# Changing a minibinder against an IrrE N-terminal-like domain-containing protein

The target is an IrrE N-terminal-like domain-containing protein.

Target sequence: MITRNHSRSIQFIKKQVDEILQGMKLSSLPVKIEDVAKKTGLTVSPFDFEDDISGVLVIQDGKGVIGYNQSESRVRRRFTIAHELGHFVLHRELSSMFMDKGFSAIFRSANSGLSEETQILEREANTFAAYILMPDRLLKEAIDNIDFDLGSEDEIKNLAKIFDVSSQAMYYRILNSGLLKF

Starting binder: GIDDFIEVLEMIIAETQRKLDRALRMPRSAAIRAEIRSLRDMLRQQKGLLARGLAQRARLRAQ

In silico complex, binder last:
């Protein structure tokens, strides 16, 4: 199997996130993800999806639109928007449409037969979403400002509120970040 | 908004239809049959989304 020469390292993904956020001069939390997406040239629209679809990205001729399922909770919508923005930033040359969650995920690209490559794209979009919603600099500042106790479920919940993400998303972001030395 | 979503989706549908039309004119092979199935499935999905978008736009305009 040929390793995808277009694999995105974590450092490449972080660089893309940092460039977007630097252009906005972002200094406040929570990250206003709809505004971030608009800065990249996308529009974001609530959409009346079936419950099994969380969001879609459609792209043609330089126009891009994120549709998110309007029935999702606020934190879930924010992650969905960030995830679709990740596909736009990282994967737009691979497909004109990305549809998330449910059986239709199999049809992400008309020419894709590679489930392993699809898993890589989804992991990359998830990594992008985590970093843009919980940027390293802002996360480090928040942890340093609150005498953070690594084992406290309540402190993770408090951080998740500050960034307006789920506690589970915050937990994994911190665990994978290298901000907490073991 | 919804108008942009519908516009972009209509353009994608037109492109998918063109690809399908080309594939249907090619000699049949396992690869071409698989491509035709894939394009038909994509087109069905895209048209379903369009129908939902059009219905949503109609509801918003009736308010």
């Amino acid at each position: 199997m040929i390793t995808r020469n277009h694999s995105r390292s974590i450092q490449f993904i972080k660089k893309q996130v940092d460039e977007i956020l630097q252009g906005m001069k972002l200094s406040s939390l929570p990250v206003k993800i709809e505004d971030v997406a608009k800065k990249t040239g996308l529009t974001v629209s609530p959409f009346d999806f079936e419950d099994d679809i969380s969001g879609v990205l459609v792209i043609q001729d330089g126009k891009g639109v994120i549709g998110y399922n309007q029935s999702e909770s606020r934190v879930r919508r924010r992650f969905t928007i960030a995830h679709e923005l990740g596909h736009f930033v990282l994967h737009r040359e691979l497909s004109s449409m990305f549809m998330d969650k449910g059986f239709s995920a199999i049809f992400r690209s008309a020419n894709s037969g590679l489930s392993e490559e699809t898993q890589i794209l989804e992991r990359e979009a998830n990594t992008f979403a985590a970093y843009i919603l919980m940027p390293d600099r802002l996360l480090k500042e928040a942890i340093d400002n609150i005498d953070f106790d690594l084992g406290s479920e309540d402190e993770i919940k408090n951080l998740a509120k500050i960034f307006d993400v789920s506690s589970q998303a915050m937990y994994y972001r911190i665990l994978n970040s290298g901000l907490l030395k073991f | 908004g919804i108008d942009d979503f519908i516009e972009v989706l209509e353009m994608i549908i037109a492109e998918t239809q063109r690809k399908l039309d080309r594939a249907l004119r090619m000699p049949r092979s396992a690869a071409i049959r698989a491509e035709i199935r894939s394009l038909r499935d994509m087109l069905r999905q895209q048209k379903g989304l369009l129908a939902r978008g059009l219905a949503q736009r109609a509801r918003l305009r009736a308010q």

Every structure and binding outcome here is a computed prediction, and none comes from an experiment.

## 1. E7D and L39M

In the starting binder, the first parent, Glu7 on helix 1 forms a salt bridge with target Lys63. Leu39 on helix 2 has no lasting contact. Is predicted binding gained or reduced with E7D and L39M?

Result: Neither; it is about the same, and the parent stays. The shorter Asp7 loses the bridge, which therefore seems dispensable.

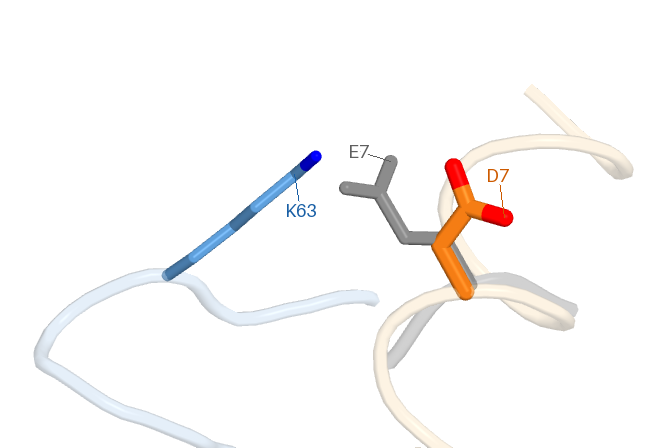
E7D beside target Lys63, with the old side chain gray, the new one orange and target residues blue. These views use one predicted model apiece and draw its polar contacts as dashes; only those that persist from model to model count as bonds in the text.

## 2. E15D and L49Q

Binder Glu15 hydrogen-bonds to target Gln60, while binder Leu49 rests against target Phe47, Phe49 and Val56. Would I regret ordering E15D with L49Q?

Result: Probably; predicted binding gets far worse, with no reliable placement of the binder. A polar glutamine plausibly suits that hydrophobic patch poorly, though E15D may contribute.

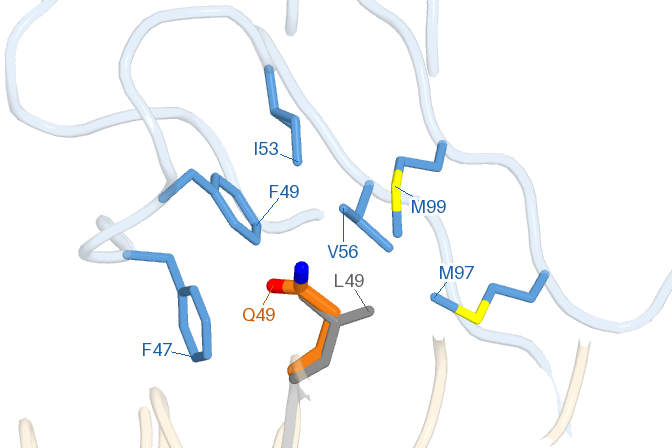
L49Q among target Phe47, Phe49 and Val56.

## 3. S38F, M42I and Q56W

Binder Ser38 and Met42 lack stable contacts. Binder Gln56 lies against target Phe47 and hydrogen-bonds to the target backbone at Pro46 and Asp48. Are S38F, M42I and Q56W predicted to strengthen or weaken binding?

Result: Neither; it stays about level. Trp56 loses the bond to target Asp48 but leans on target Asp48 and Gln70, perhaps an even trade.

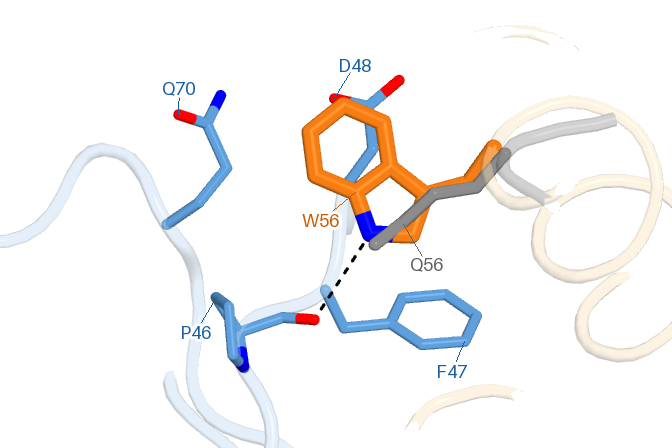
Q56W with target Pro46, Phe47, Asp48 and Gln70.

## 4. F5M and R52Q

Binder Phe5 sits against target Phe47, Val56, Val58 and Val65. Binder Arg52 meets a target loop, touching Phe47 and Phe49, bonding to the Asp48 backbone and pairing with Glu50. Following F5M and R52Q, how does the mutant compare with the parent?

Result: It is predicted to bind far better and becomes the parent. Met5 keeps the same partners, Gln52 touches target Phe47 and bonds to the backbone of target Glu50, and binder Leu9 reaches target Val58. Flexible methionine may fit the patch better, but neither change is tested alone.

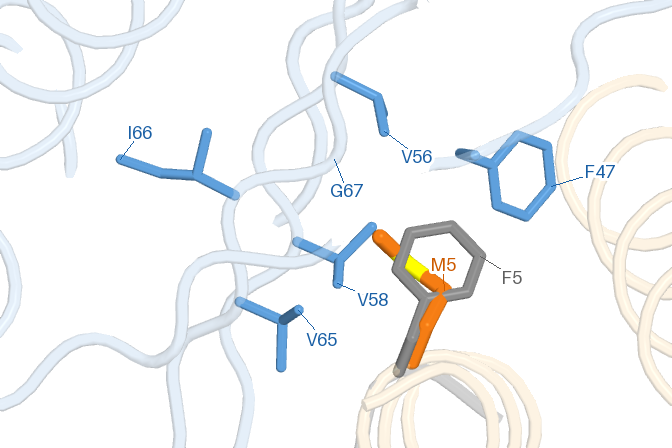
F5M against target Phe47, Val56, Val58 and Val65.

## 5. G1N, G48K and G53A

In the binder, Gly1 grazes target Thr43 and Ser45, Gly48 has no partner, and Gly53 brushes target Phe47. Are G1N, G48K and G53A a gain or a loss for predicted binding?

Result: Seemingly a wash. Lys48 pairs with target Asp51 and Ala53 meets target Phe47. Losses along helix 1, including binder Ile2's backbone bond to target Ser45, may cancel these gains.

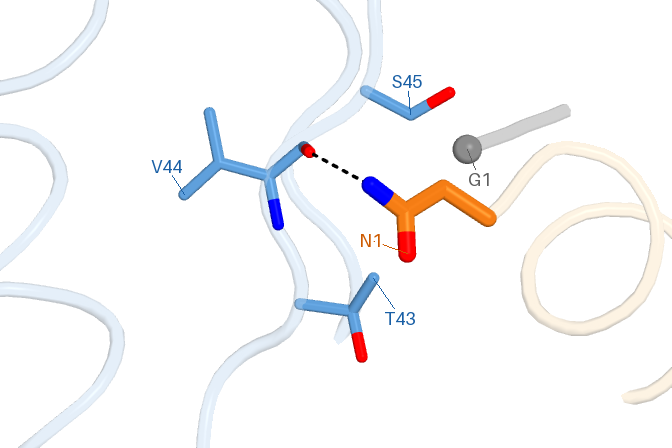
G1N near target Thr43, Val44 and Ser45.

## 6. M5I, L39H and Q52R

Binder Met5 covers the target's Phe47 and nearby valines, binder Leu39 has no steady partner, and binder Gln52 holds the target's Glu50 backbone. Is predicted binding gained or reduced with M5I, L39H and Q52R?

Result: Reduced. Ile5 misses target Val56 and Val58, and Arg52 touches only target Phe47. Branched isoleucine may lack methionine's reach.

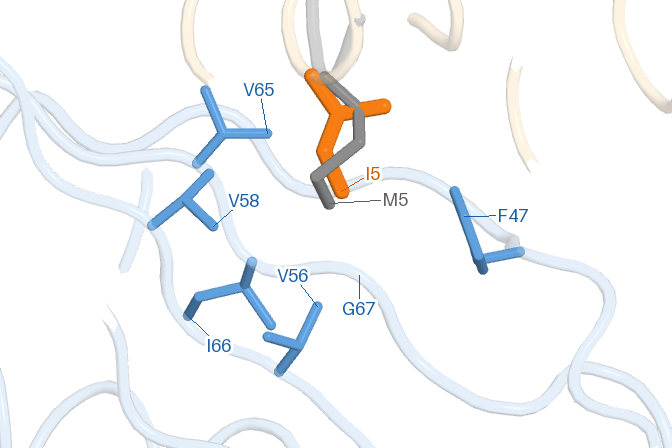
M5I with target Phe47, Val56, Val58 and Val65.

## 7. M5I and Q52R

Binder Met5 and Gln52 start with those same contacts. Would I regret ordering M5I and Q52R without L39H?

Result: Probably; predicted binding again gets worse, so the loss does not need L39H. Arg52 now engages the loop well, including a salt bridge to target Asp48, yet Ile5 still misses target Val56 and Val58. That points toward position 5 without proving it.

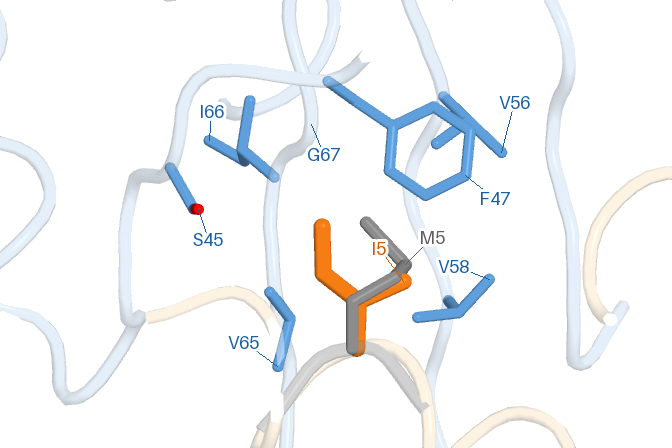
M5I near target Ser45, Phe47, Val58 and Val65.

## 8. G48K, G53A and A55R

Binder Gly48 and Ala55 have no regular contacts, and binder Gly53 skims target Phe47. Are G48K, G53A and A55R predicted to strengthen or weaken binding?

Result: Neither, although Lys48 and Arg55 form salt bridges with target Asp51 and Glu50, respectively. Such pairs may barely repay the cost of shedding water, and binder Ile2 and Met5 also give up contacts.

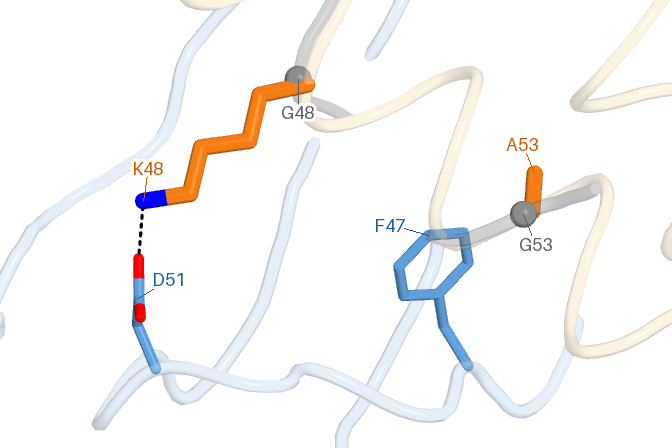
G53A and G48K with target Phe47 and Asp51.

## 9. L9Y and S38Y

Binder Leu9 touches target Val58, while binder Ser38 lacks a partner. Following L9Y and S38Y, how does the mutant compare with the parent?

Result: It is predicted to bind far worse, and its position on the target is uncertain. Tyrosine may be too bulky at position 9, though S38Y cannot be excluded.

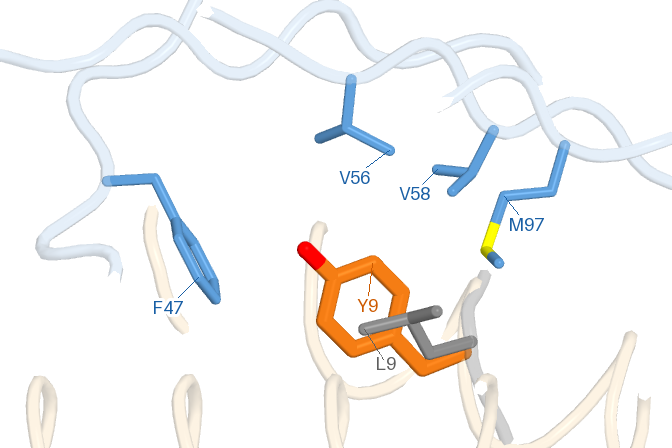
L9Y laid onto the parent's pose, near target Phe47, Val56, Val58 and Met97.

## 10. Q52I and L60E

Binder Gln52 contacts target Phe47 and Glu50, while binder Leu60 makes no lasting contact. Are Q52I and L60E a gain or a loss?

Result: A large predicted loss. Ile52 keeps only target Phe47, and its side chain cannot hydrogen-bond to the target's Glu50 backbone. That may explain the drop, although Glu60 could also repel the acidic loop.

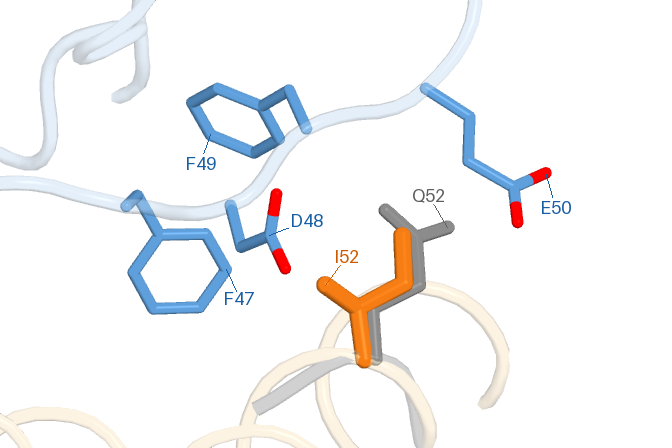
Q52I beside target Phe47, Asp48, Phe49 and Glu50.

## 11. G1N and L54E

Binder Gly1 lightly touches target Thr43 and Ser45, and binder Leu54 has no partner. Is predicted binding gained or reduced with G1N and L54E?

Result: Neither; it is essentially unchanged. Asn1 only grazes the target and Glu54 finds no stable contact, suggesting that both sites are peripheral.

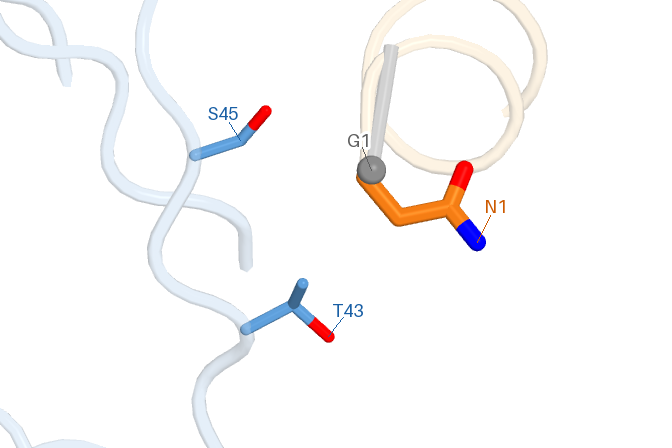
G1N beside target Thr43 and Ser45.

## 12. M5F, L9Y and S38E

Binder Met5 and Leu9 share target Val58, while binder Ser38 lacks a contact. Would I regret ordering M5F, L9Y and S38E?

Result: Probably; predicted binding gets far worse, with no dependable bound arrangement. Both mutants carrying L9Y fare this way, which supports crowding at position 9 without isolating it.

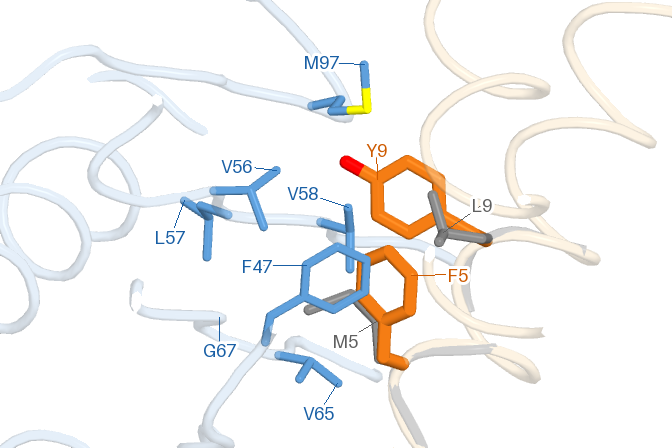
M5F and L9Y laid onto the parent's pose, near target Phe47, Val56 and Val58.

## 13. E7R, Q52Y and R59K

Binder Glu7 and Arg59 pair with target Lys63 and Asp48, respectively, and binder Gln52 bonds to the target's Glu50 backbone. Are E7R, Q52Y and R59K predicted to strengthen or weaken binding?

Result: Predicted to weaken it greatly, leaving no trustworthy contacts to read. Arg7 may repel target Lys63, and Tyr52 may fit the loop poorly.

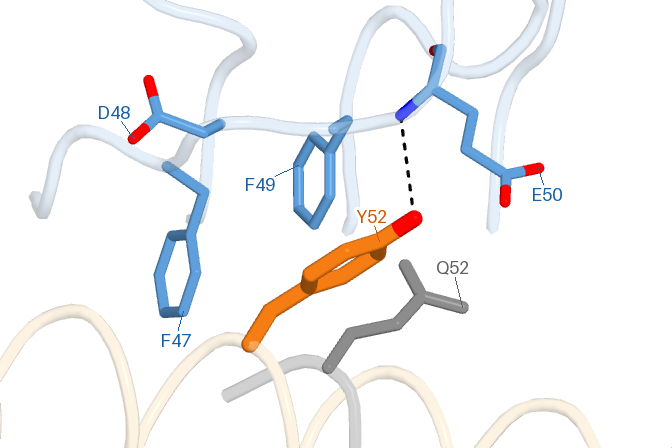
Q52Y with target Phe47, Asp48, Phe49 and Glu50.

## 14. Q46A, G48K and A55R

Binder Gln46 lies against target Met97, while binder Gly48 and Ala55 lack partners. Following Q46A, G48K and A55R, how does the mutant compare with the parent?

Result: It is predicted to bind better and becomes the parent. Lys48 and Arg55 again pair with target Asp51 and Glu50. Ala46 hardly reaches target Met97, which binder Met42 now contacts. Mutant 8 has the same bridges without a gain, so trimming binder Gln46, or keeping binder Gly53, may make the difference.

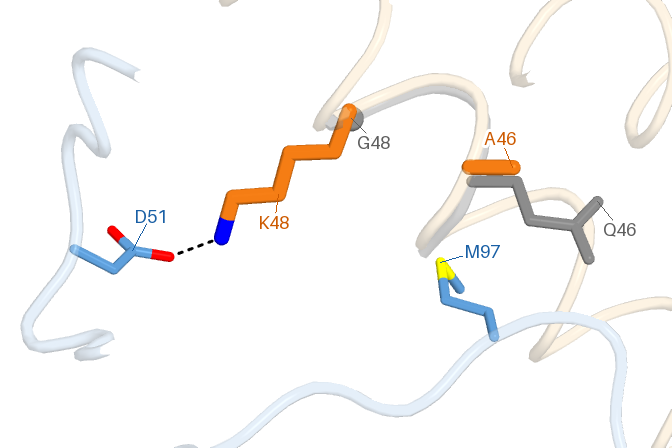
Q46A and G48K with target Asp51 and Met97.

## 15. K48L, L49M and G53L

In the binder, Lys48 pairs with target Asp51, Leu49 nestles among target Phe47, Phe49 and Met99, and Gly53 brushes target Phe47. Are K48L, L49M and G53L a gain or a loss?

Result: A large predicted loss. The salt bridge disappears, and Leu53 meets target Phe47 while binder Met49, Gln52 and Gln56 lose it. Alanine seems tolerated at 53, but the larger leucine may wedge helix 2 away.

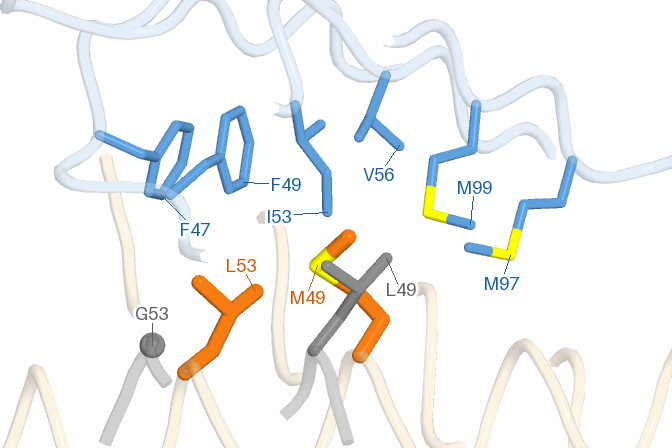
L49M and G53L among target Phe47, Phe49, Met97 and Met99.

## 16. V8L, K48N and Q56K

In the binder, Val8 touches target Val58, Ile59 and Lys63, Lys48 pairs with target Asp51, and Gln56 bonds to the target backbone. Is predicted binding gained or reduced with V8L, K48N and Q56K?

Result: Greatly reduced. Leu8 trades target Ile59 for Gly64, Asn48 loses the salt bridge, and Lys56 swaps its backbone bonds for a bridge to target Asp48. The new charge pair apparently cannot offset the rest.

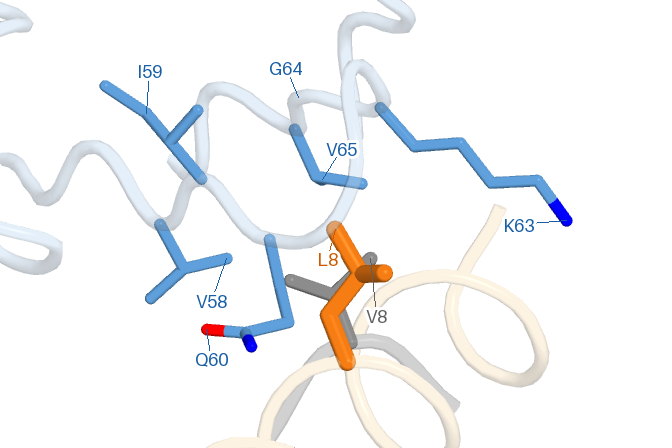
V8L with target Val58, Ile59, Lys63 and Gly64.

## 17. G1N, L9S and G53F

Binder Gly1 grazes target Thr43 and Ser45, binder Leu9 now just brushes target Val58, and binder Gly53 skims target Phe47. Would I regret ordering G1N, L9S and G53F?

Result: Probably; predicted binding gets far worse, with no convincing placement. G1N appears harmless in earlier mutants, so Phe53 crowding target Phe47, or Ser9 removing hydrophobic support, is a likelier cause.

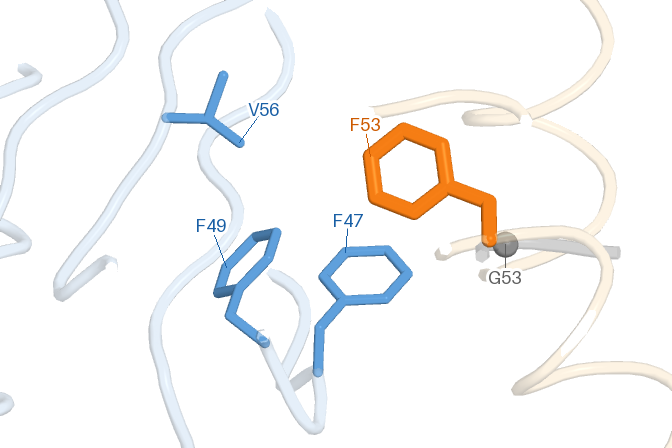
G53F near target Phe47, Phe49 and Val56.

## What does this target want from a binder?

Mutant 14 is the best design, carrying F5M, Q46A, G48K, R52Q and A55R. It is predicted to bind far better than the start.

Final binder: GIDDMIEVLEMIIAETQRKLDRALRMPRSAAIRAEIRSLRDMLRQAKKLLAQGLRQRARLRAQ

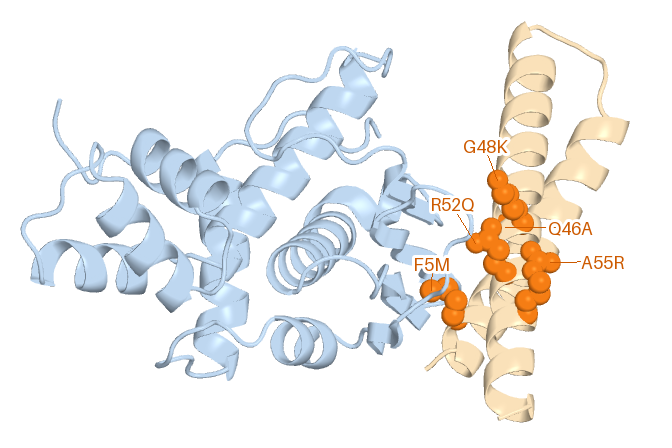
The final complex, with the target pale blue, the binder pale orange and side chains that differ from the start as orange spheres.

The predictions favor moderately sized hydrophobic side chains over the target's Phe47 and neighboring strands. Binder Ile2, Met5, Val8, Met11, Ile12 and Leu49 supply them. Along the target's acidic loop, they favor backbone hydrogen bonds from binder Gln52 and Gln56, with tryptophan tolerated at 56. Binder Lys48, Arg55 and Arg59 complement target Asp51, Glu50 and Asp48, although added salt bridges accompany a gain only in the mutant with Ala46.

The predictions disfavor mutants with isoleucine at binder position 5, tyrosine or serine at 9, glutamine at 49, isoleucine or tyrosine at 52, a large side chain at 53, or lysine at 56. Each of these comes with other changes, so its own share of the loss remains an inference.